User: Here is the target, an IscR family DNA-binding transcriptional regulator from Demequina lutea: MDALTAPTHRDALRVAALAGDDGVTAGSLSSELKATRAHMLNVLNELETQGFVKGTPAKGRRRPGVGTVYRIQLAKVYAALDELRAWLTGEGEPVSPARETRQTQKGDLS

And here is the starting minibinder: MSLKEYLEILDKIEVKDPGEKISEKTFKKLVEIRDRLKREHPELAEAFDELTDEILRNMSLSDALDYFMLKIIDEINEEENQ

Computed backbone of the complex, before any changes:
């Protein structure tokens, strides 16, 4: 959830989604978003930890001489977006009487 | 030199093209940084022992910077959790 609400993480995810199977690197994100390489590496690391991107090679198999390409994990992103949608609309949990006020929106504050 | 200072130095190295090879000048700089990191920050020694001169010469500049910076960033994050 935190990654989907942070502006830079959101921008990186959008670039990764548009790249599709080609994926992104810290270098390509740095160029596209006009951001430092170090910042993009931190963003990618956080997105990977939260499962929103997958790096190839996998984290434990990264060796010098092989660049890492990150690809969006749409299933994880869709699940997180559904959680955000539910939160925004009040569907994910009972909240005290937000839905009651919706029904009386015109005429007086609910 | 702190890990954050090494990260700043590496961030200043410009990559003009994604496949750009490492110039001899930049290679010597990266070798010096690698050797200093191994000496000054022993917790990184294993990762940078893997980065031999031969391997570094054969990496693109972009891939080399990613490797240096990612290992440094991982260690900074571990230290901040202690």
């Amino acid at each position: 959830m935190d990654a989907l609400t942070a502006p830079t993480h959101r921008d990186a995810l959008r670039v990764a989604a548009l790249a599709g199977d080609d994926g992104v690197t810290a270098g390509s994100l740095s160029s596209e978003l006009k951001a430092t390489r170090a910042h993009m590496l931190n963003v990618l690391n956080e997105l990977e930890t939260q499962g929103f991107v997958k790096g190839t090679p996998a984290k434990g198999r990264r060796r010098p001489g092989v660049g890492t390409v990150y690809r969006i994990q749409l299933a994880k992103v869709y699940a997180a977006l559904d959680e955000l949608r539910a939160w925004l609309t009040g569907e994910g949990e009972p909240v005290s009487p937000a839905r009651e006020t919706r029904q009386t929106q015109k005429g007086d504050l609910s | 030199m702190s890990l954050k200072e090494y990260l700043e130095i590496l961030d200043k190295i410009e990559v003009k093209d994604p496949g750009e090879k490492i110039s001899e000048k930049t290679f010597k700089k990266l070798v010096e940084i690698r050797d200093r990191l191994k000496r000054e920050h022993p917790e990184l020694a294993e990762a940078f022992d893997e980065l031999t001169d031969e391997i570094l010469r054969n990496m693109s500049l972009s891939d080399a910077l990613d490797y240096f910076m990612l290992k440094i960033i991982d260690e900074i994050n571990e230290e901040e959790n202690q």

Where do they meet?

Expert: Binder helices 1 and 5 face the target helix bearing Arg37, Ala38, Leu41 and Asn42, while another binder patch covers the target loop around Pro64. All structures and binding effects here come from prediction, not laboratory measurement. The starting design is our first reference.

User: Binder Ser62 hydrogen-bonds to target Arg37. What about serine 62 to threonine?

Expert: That is predicted to weaken binding. No reliable complex emerges, perhaps because the branched side chain crowds this spot.

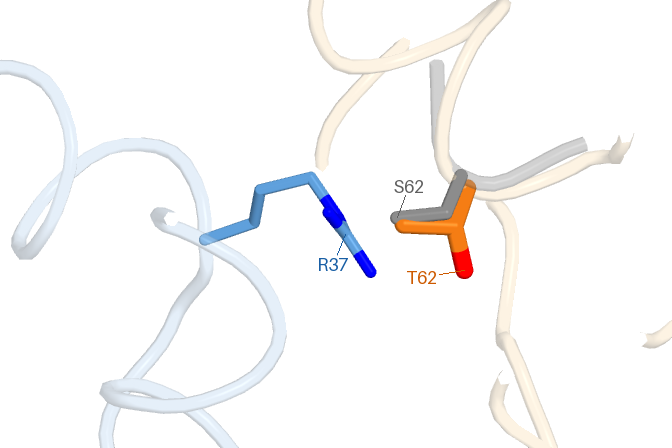
Serine 62 to threonine near target Arg37, with the old side chain gray, the new one orange and target residues blue. In every panel, a dashed line is a polar contact in that particular model; a bond that most other predictions lack is treated as absent in the text.

User: And serine 62 to glycine?

Expert: Predicted affinity increases, making this the reference. Gly62 bonds to target Arg37 through its backbone, and binder Asp11 gains a hydrogen bond to target Thr36. Removing the side chain may allow a closer fit.

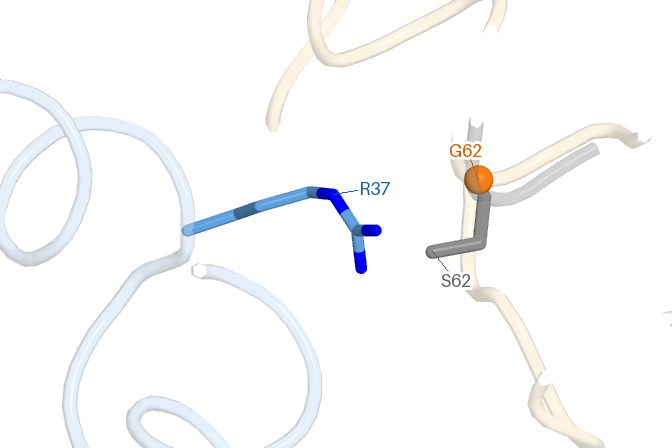
Serine 62 to glycine, with target Arg37.

User: Binder Met69 packs against target Arg37, Ala38 and Leu41. What does methionine 69 to glutamine do?

Expert: It is strongly disfavored by the calculation. Gln69 only grazes those residues, and binder Leu70 loses target Leu41. In this setting, methionine's nonpolar packing seems hard to replace.

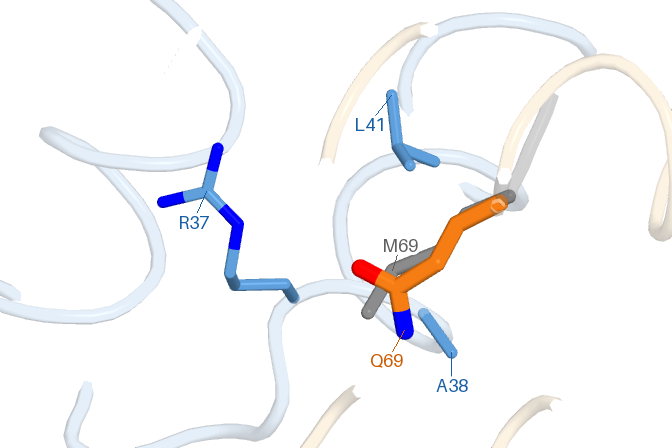
Methionine 69 to glutamine, with target Arg37, Ala38 and Leu41.

User: Binder Leu7 rests on target Ala38. Suppose we change leucine 7 to glycine?

Expert: Expect a much weaker binder, with no dependable pose. Glycine offers nothing to cover alanine's methyl group and may also loosen helix 1.

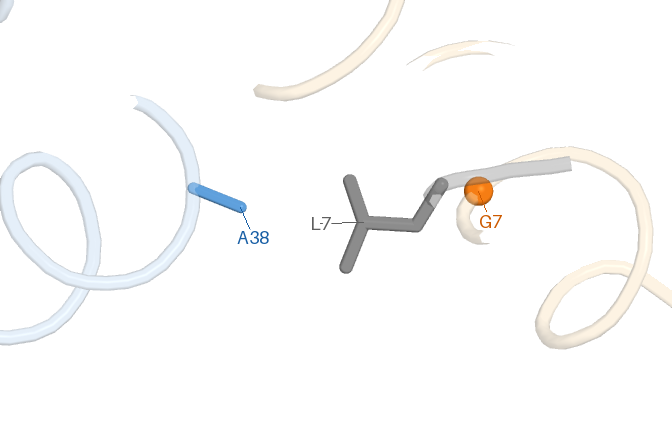
Leucine 7 to glycine, with target Ala38.

User: What about leucine 7 to lysine?

Expert: Predicted affinity drops sharply, and the placement is again uncertain. Length alone seems insufficient, suggesting that this contact needs a nonpolar side chain.

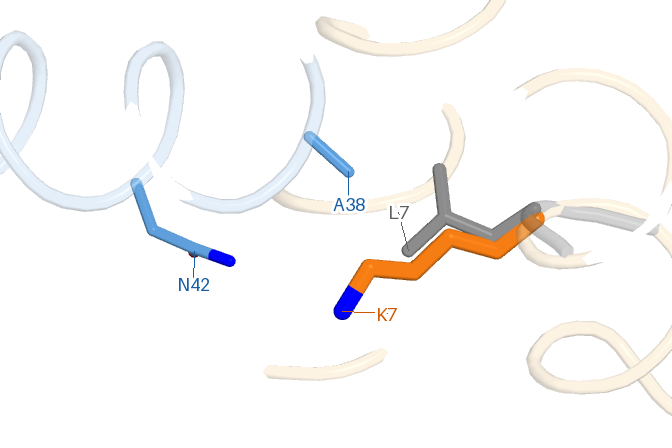
Leucine 7 to lysine, overlaid on the reference pose, with target Ala38 and Asn42.

User: Take glutamate 50 to lysine, aspartate 66 to serine and isoleucine 73 to glutamine together. In the target, Glu50 touches Pro64, Asp66 forms a salt bridge with Arg37, and Ile73 packs on Leu41 and Asn42.

Expert: This mutant is predicted to be highly deleterious and has no convincing pose. Losing the salt bridge could contribute, but the changes cannot be judged separately.

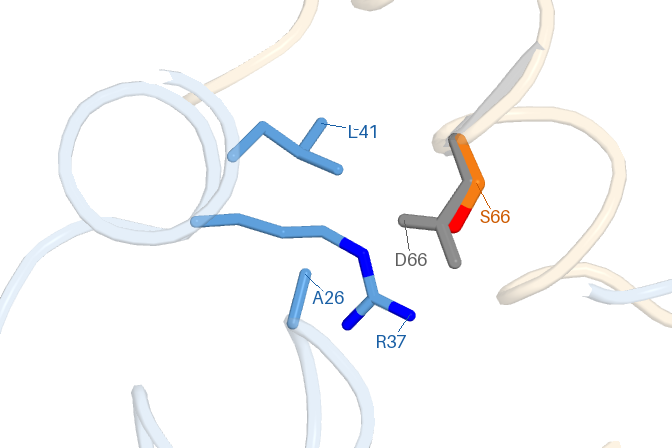
Aspartate 66 to serine, overlaid on the reference pose, with target Ala26, Arg37 and Leu41.

User: Binder Asp11 hydrogen-bonds to target Thr36 and the backbone of Arg37 and Ala38, and also packs on Ala38. How does aspartate 11 to methionine fare?

Expert: It is predicted to weaken binding greatly, leaving no trustworthy complex. Aspartate probably caps exposed backbone NH groups at the start of the target helix, a job that methionine does poorly.

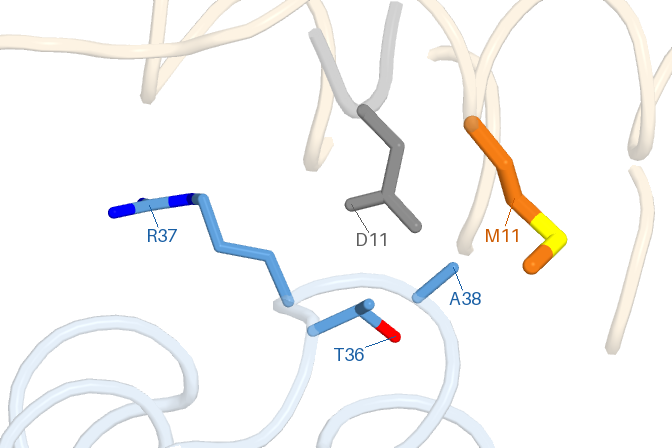
Aspartate 11 to methionine, with target Thr36, Arg37 and Ala38.

User: Binder Tyr67 lies against target Arg63 and Pro64. And tyrosine 67 to tryptophan?

Expert: The calculation favors it, and it becomes the reference. Trp67 keeps those contacts and reaches target Arg62, so its broader ring plausibly covers more of the loop.

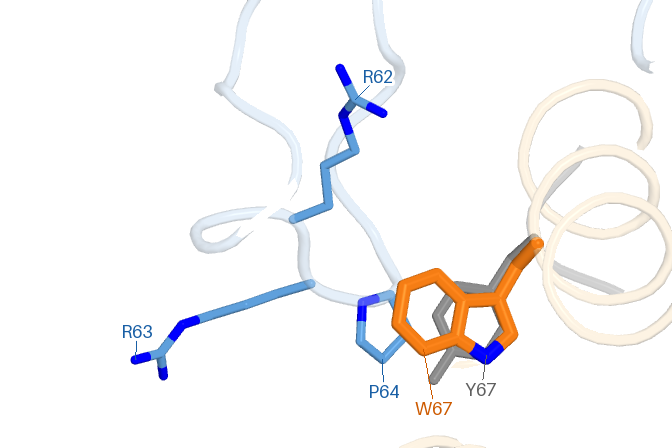
Tyrosine 67 to tryptophan, with target Arg62, Arg63 and Pro64.

User: Binder Glu43 has no consistent target contact. What happens with glutamate 43 to lysine?

Expert: It is predicted to be neutral and is not kept. Binder Leu70 picks up target Asn45, but Lys43 stays off the interface, which probably explains why reversing the charge matters little.

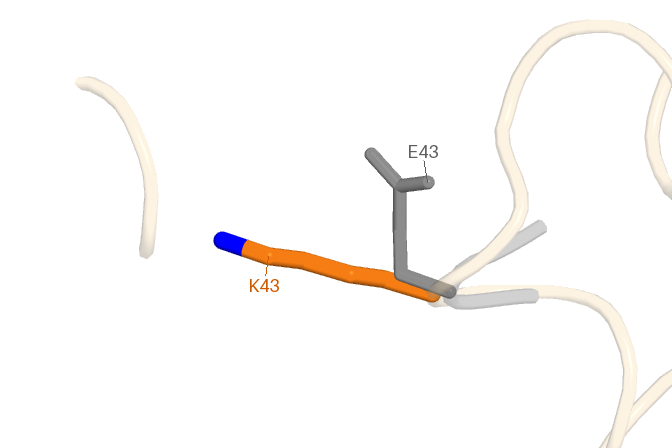
Glutamate 43 to lysine, with no target residue near enough to draw.

User: Back to Met69, on target Arg37, Ala38 and Leu41: what about methionine 69 to phenylalanine?

Expert: Predicted affinity decreases steeply. Phe69 touches the same residues, but binder Leu7 loses target Ala38, Asp11 loses its bond to that residue's backbone, and Asp74 loses its bond to target Asn45. The rigid ring may push the helices apart.

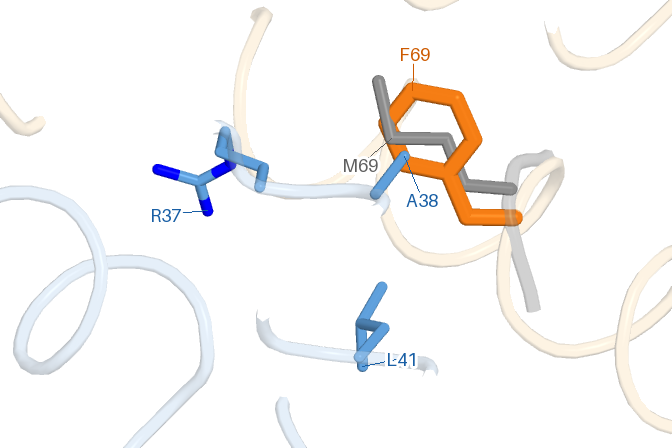
Methionine 69 to phenylalanine, with target Arg37, Ala38 and Leu41.

User: Binder Ile73 packs on target Leu41 and Asn42. How about isoleucine 73 to valine?

Expert: This is expected to be a far weaker binder. Val73 keeps both contacts and adds target Asn45, while binder Asp74 loses its hydrogen bond there. These shifts do not readily explain so large an effect.

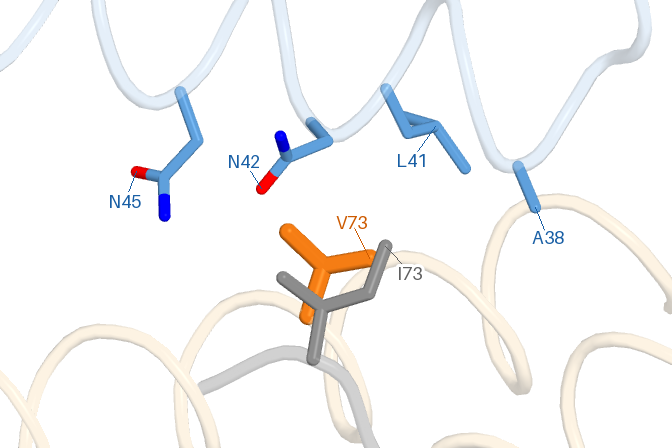
Isoleucine 73 to valine, with target Ala38, Leu41, Asn42 and Asn45.

User: Binder Leu70 touches target Leu41. What does leucine 70 to methionine do?

Expert: It is predicted to strengthen binding and joins the reference. Met70 spans target Leu41 and Asn45, although binder Asp74 loses its bond to Asn45. A flexible, unbranched chain may follow this surface better.

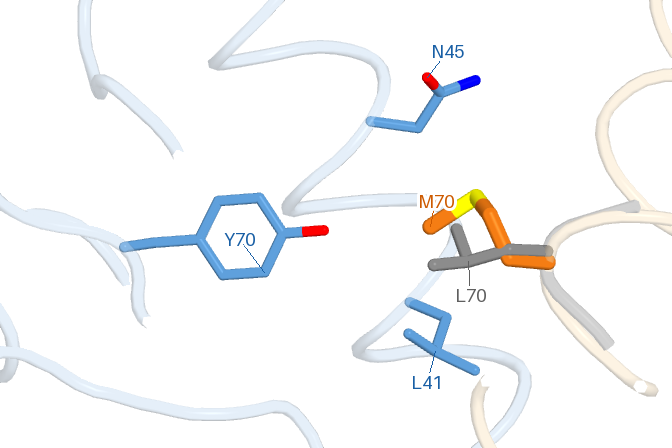
Leucine 70 to methionine, with target Leu41, Asn45 and Tyr70.

User: Binder Asp66 pairs with target Arg37. What about aspartate 66 to glycine?

Expert: The calculation heavily disfavors it. Gly66 merely brushes target Leu41, and binder Asp11 stops packing on target Ala38. Binder Val15 now touches Arg37, but apparently cannot make up for the salt bridge.

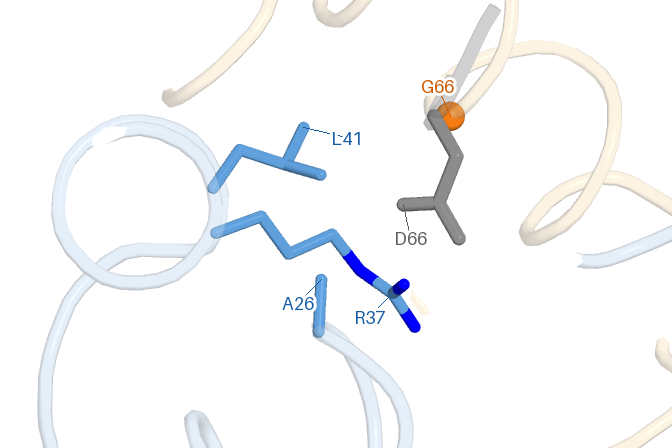
Aspartate 66 to glycine, with target Ala26, Arg37 and Leu41.

User: Suppose we combine aspartate 11 to asparagine, aspartate 66 to glycine and aspartate 74 to leucine. In the target, Asp11 binds Thr36 and Ala38, Asp66 pairs with Arg37, and Asp74 grazes Asn45.

Expert: Predicted affinity falls greatly, and no pose is credible. The glycine is already damaging alone, so this says little about the other changes.

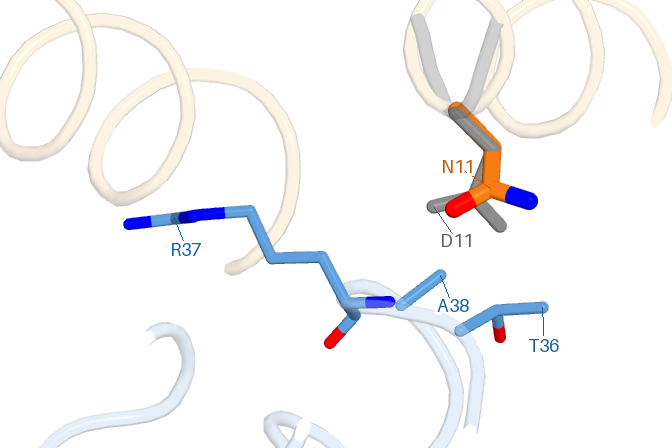
Aspartate 11 to asparagine, overlaid on the reference pose, with target Thr36, Arg37 and Ala38.

User: What about aspartate 11 to tyrosine, at that contact with target Thr36 and Ala38?

Expert: It is predicted to be strongly deleterious. Tyr11 leans on Thr36 without the hydrogen bonds, again suggesting that the helix end needs a compact acceptor.

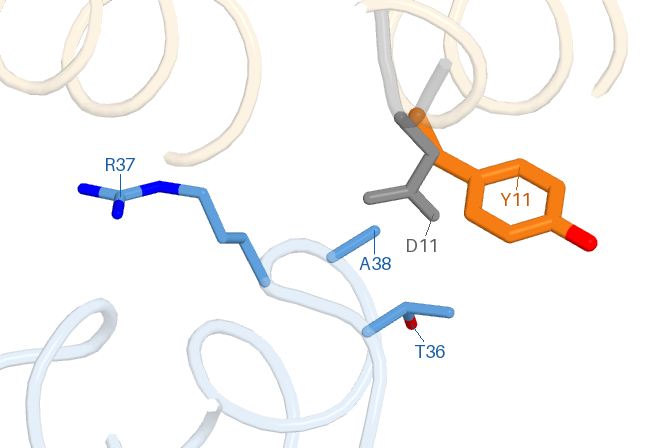
Aspartate 11 to tyrosine, with target Thr36, Arg37 and Ala38.

User: Binder Leu65 packs along target Arg37. And leucine 65 to phenylalanine?

Expert: Expect much weaker binding. Phe65 still touches Arg37, but binder Asp11 loses its hold on target Thr36 and Ala38. The added bulk may displace that neighboring contact.

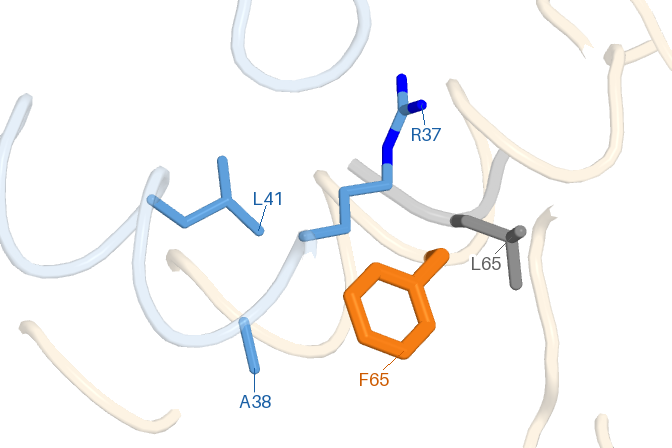
Leucine 65 to phenylalanine, with target Arg37, Ala38 and Leu41.

User: Now take phenylalanine 68 to isoleucine, methionine 69 to glutamine and isoleucine 73 to valine. Phe68 has no stable target contact, Met69 covers target Arg37, Ala38 and Leu41, and Ile73 meets target Leu41 and Asn42.

Expert: Together they are predicted to be beneficial, and all enter the reference. Ile68 stays off the target, Gln69 keeps only Arg37, and Val73 only Leu41. Binder Asp66 and Trp67 gain hydrogen bonds to the target backbone at Gly27 and Arg62, respectively. Binder Asp11 trades its bond to target Thr36 for packing and stops packing on Ala38.

The glutamine and valine were each strongly disfavored alone in earlier references. Helix 5 may settle differently here, but no single change can take the credit.

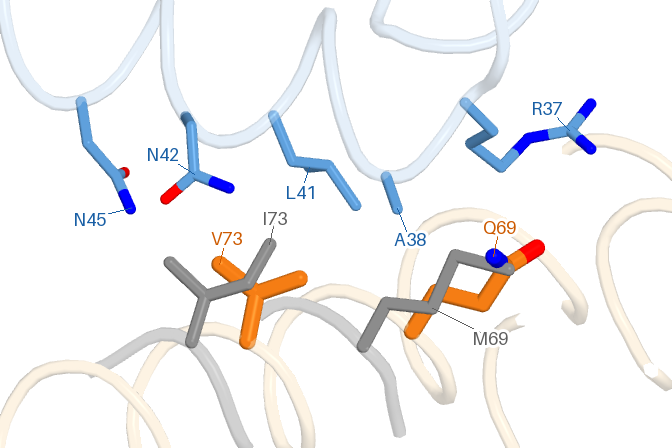
Isoleucine 73 to valine and methionine 69 to glutamine, with target Arg37, Ala38, Leu41, Asn42 and Asn45.

User: Binder Asp66 now holds both target Gly27 and Arg37. What about aspartate 66 to arginine?

Expert: It is predicted to weaken binding severely. Arg66 only packs on target Ala26. Target Arg37 leaves binder Gln69 and bonds to the backbone of binder Leu10 and Ile13, suggesting that the like charge drives it aside.

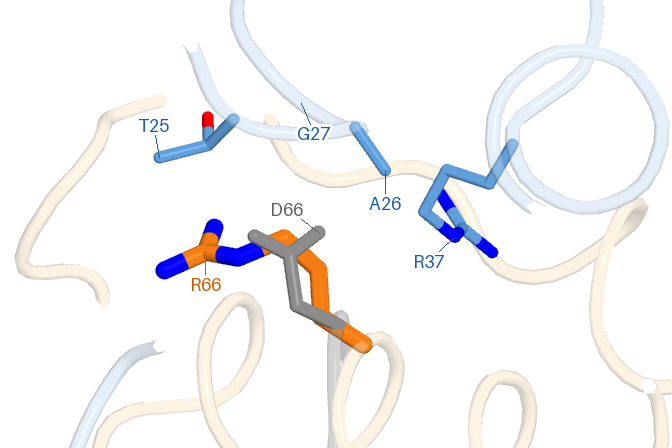
Aspartate 66 to arginine, with target Thr25, Ala26, Gly27 and Arg37.

User: Binder Ile55 sits against target Pro64. How does isoleucine 55 to valine fare?

Expert: Predicted affinity is essentially unchanged, so the reference stands. Val55 still reaches the proline, suggesting that the extra carbon is dispensable.

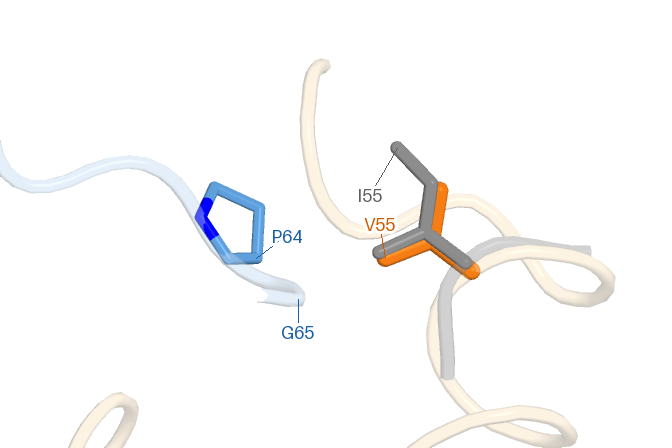
Isoleucine 55 to valine, with target Pro64 and Gly65.

User: Which design comes out best overall?

Expert: The one carrying Gly62, Trp67, Ile68, Gln69, Met70 and Val73. It has a confidently modelled interface and is expected to be a far stronger binder than the start.

Its sequence is: MSLKEYLEILDKIEVKDPGEKISEKTFKKLVEIRDRLKREHPELAEAFDELTDEILRNMSLGDALDWIQMKIVDEINEEENQ

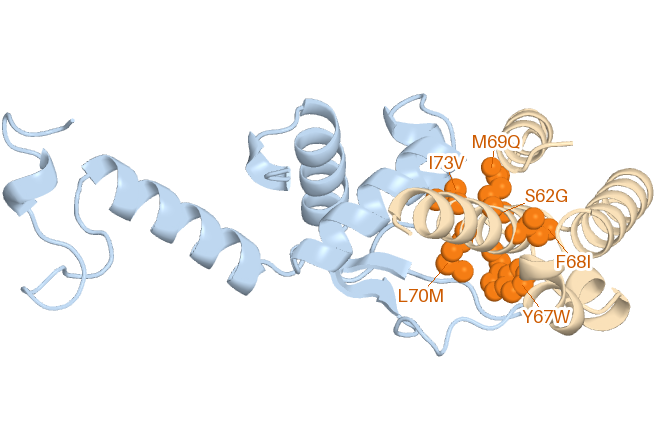
The final complex, with the target pale blue, the binder pale orange and side chains that differ from the start as orange spheres.

User: So what does this target want from a binder?

Expert: The predictions favor aspartate at binder position 11, against the start of the target helix, and at 66, paired with target Arg37. They favor nonpolar packing from binder Leu7 on target Ala38 and binder Met70 on target Leu41, with glycine at binder position 62.

For the target loop around Pro64, they favor a broad tryptophan at binder position 67, supported by binder Glu50, Leu51, Met59 and either isoleucine or valine at 55. Binder Asp74 and Asn77 add hydrogen bonds to target Asn45 and Asn42, though neither is changed alone.

On the binder, the predictions argue against replacing Asp11 or Asp66, putting glycine or lysine at 7, threonine at 62, or phenylalanine at 65 or 69. Gln69 and Val73 are favored only as a set with Ile68, so these positions are best judged together.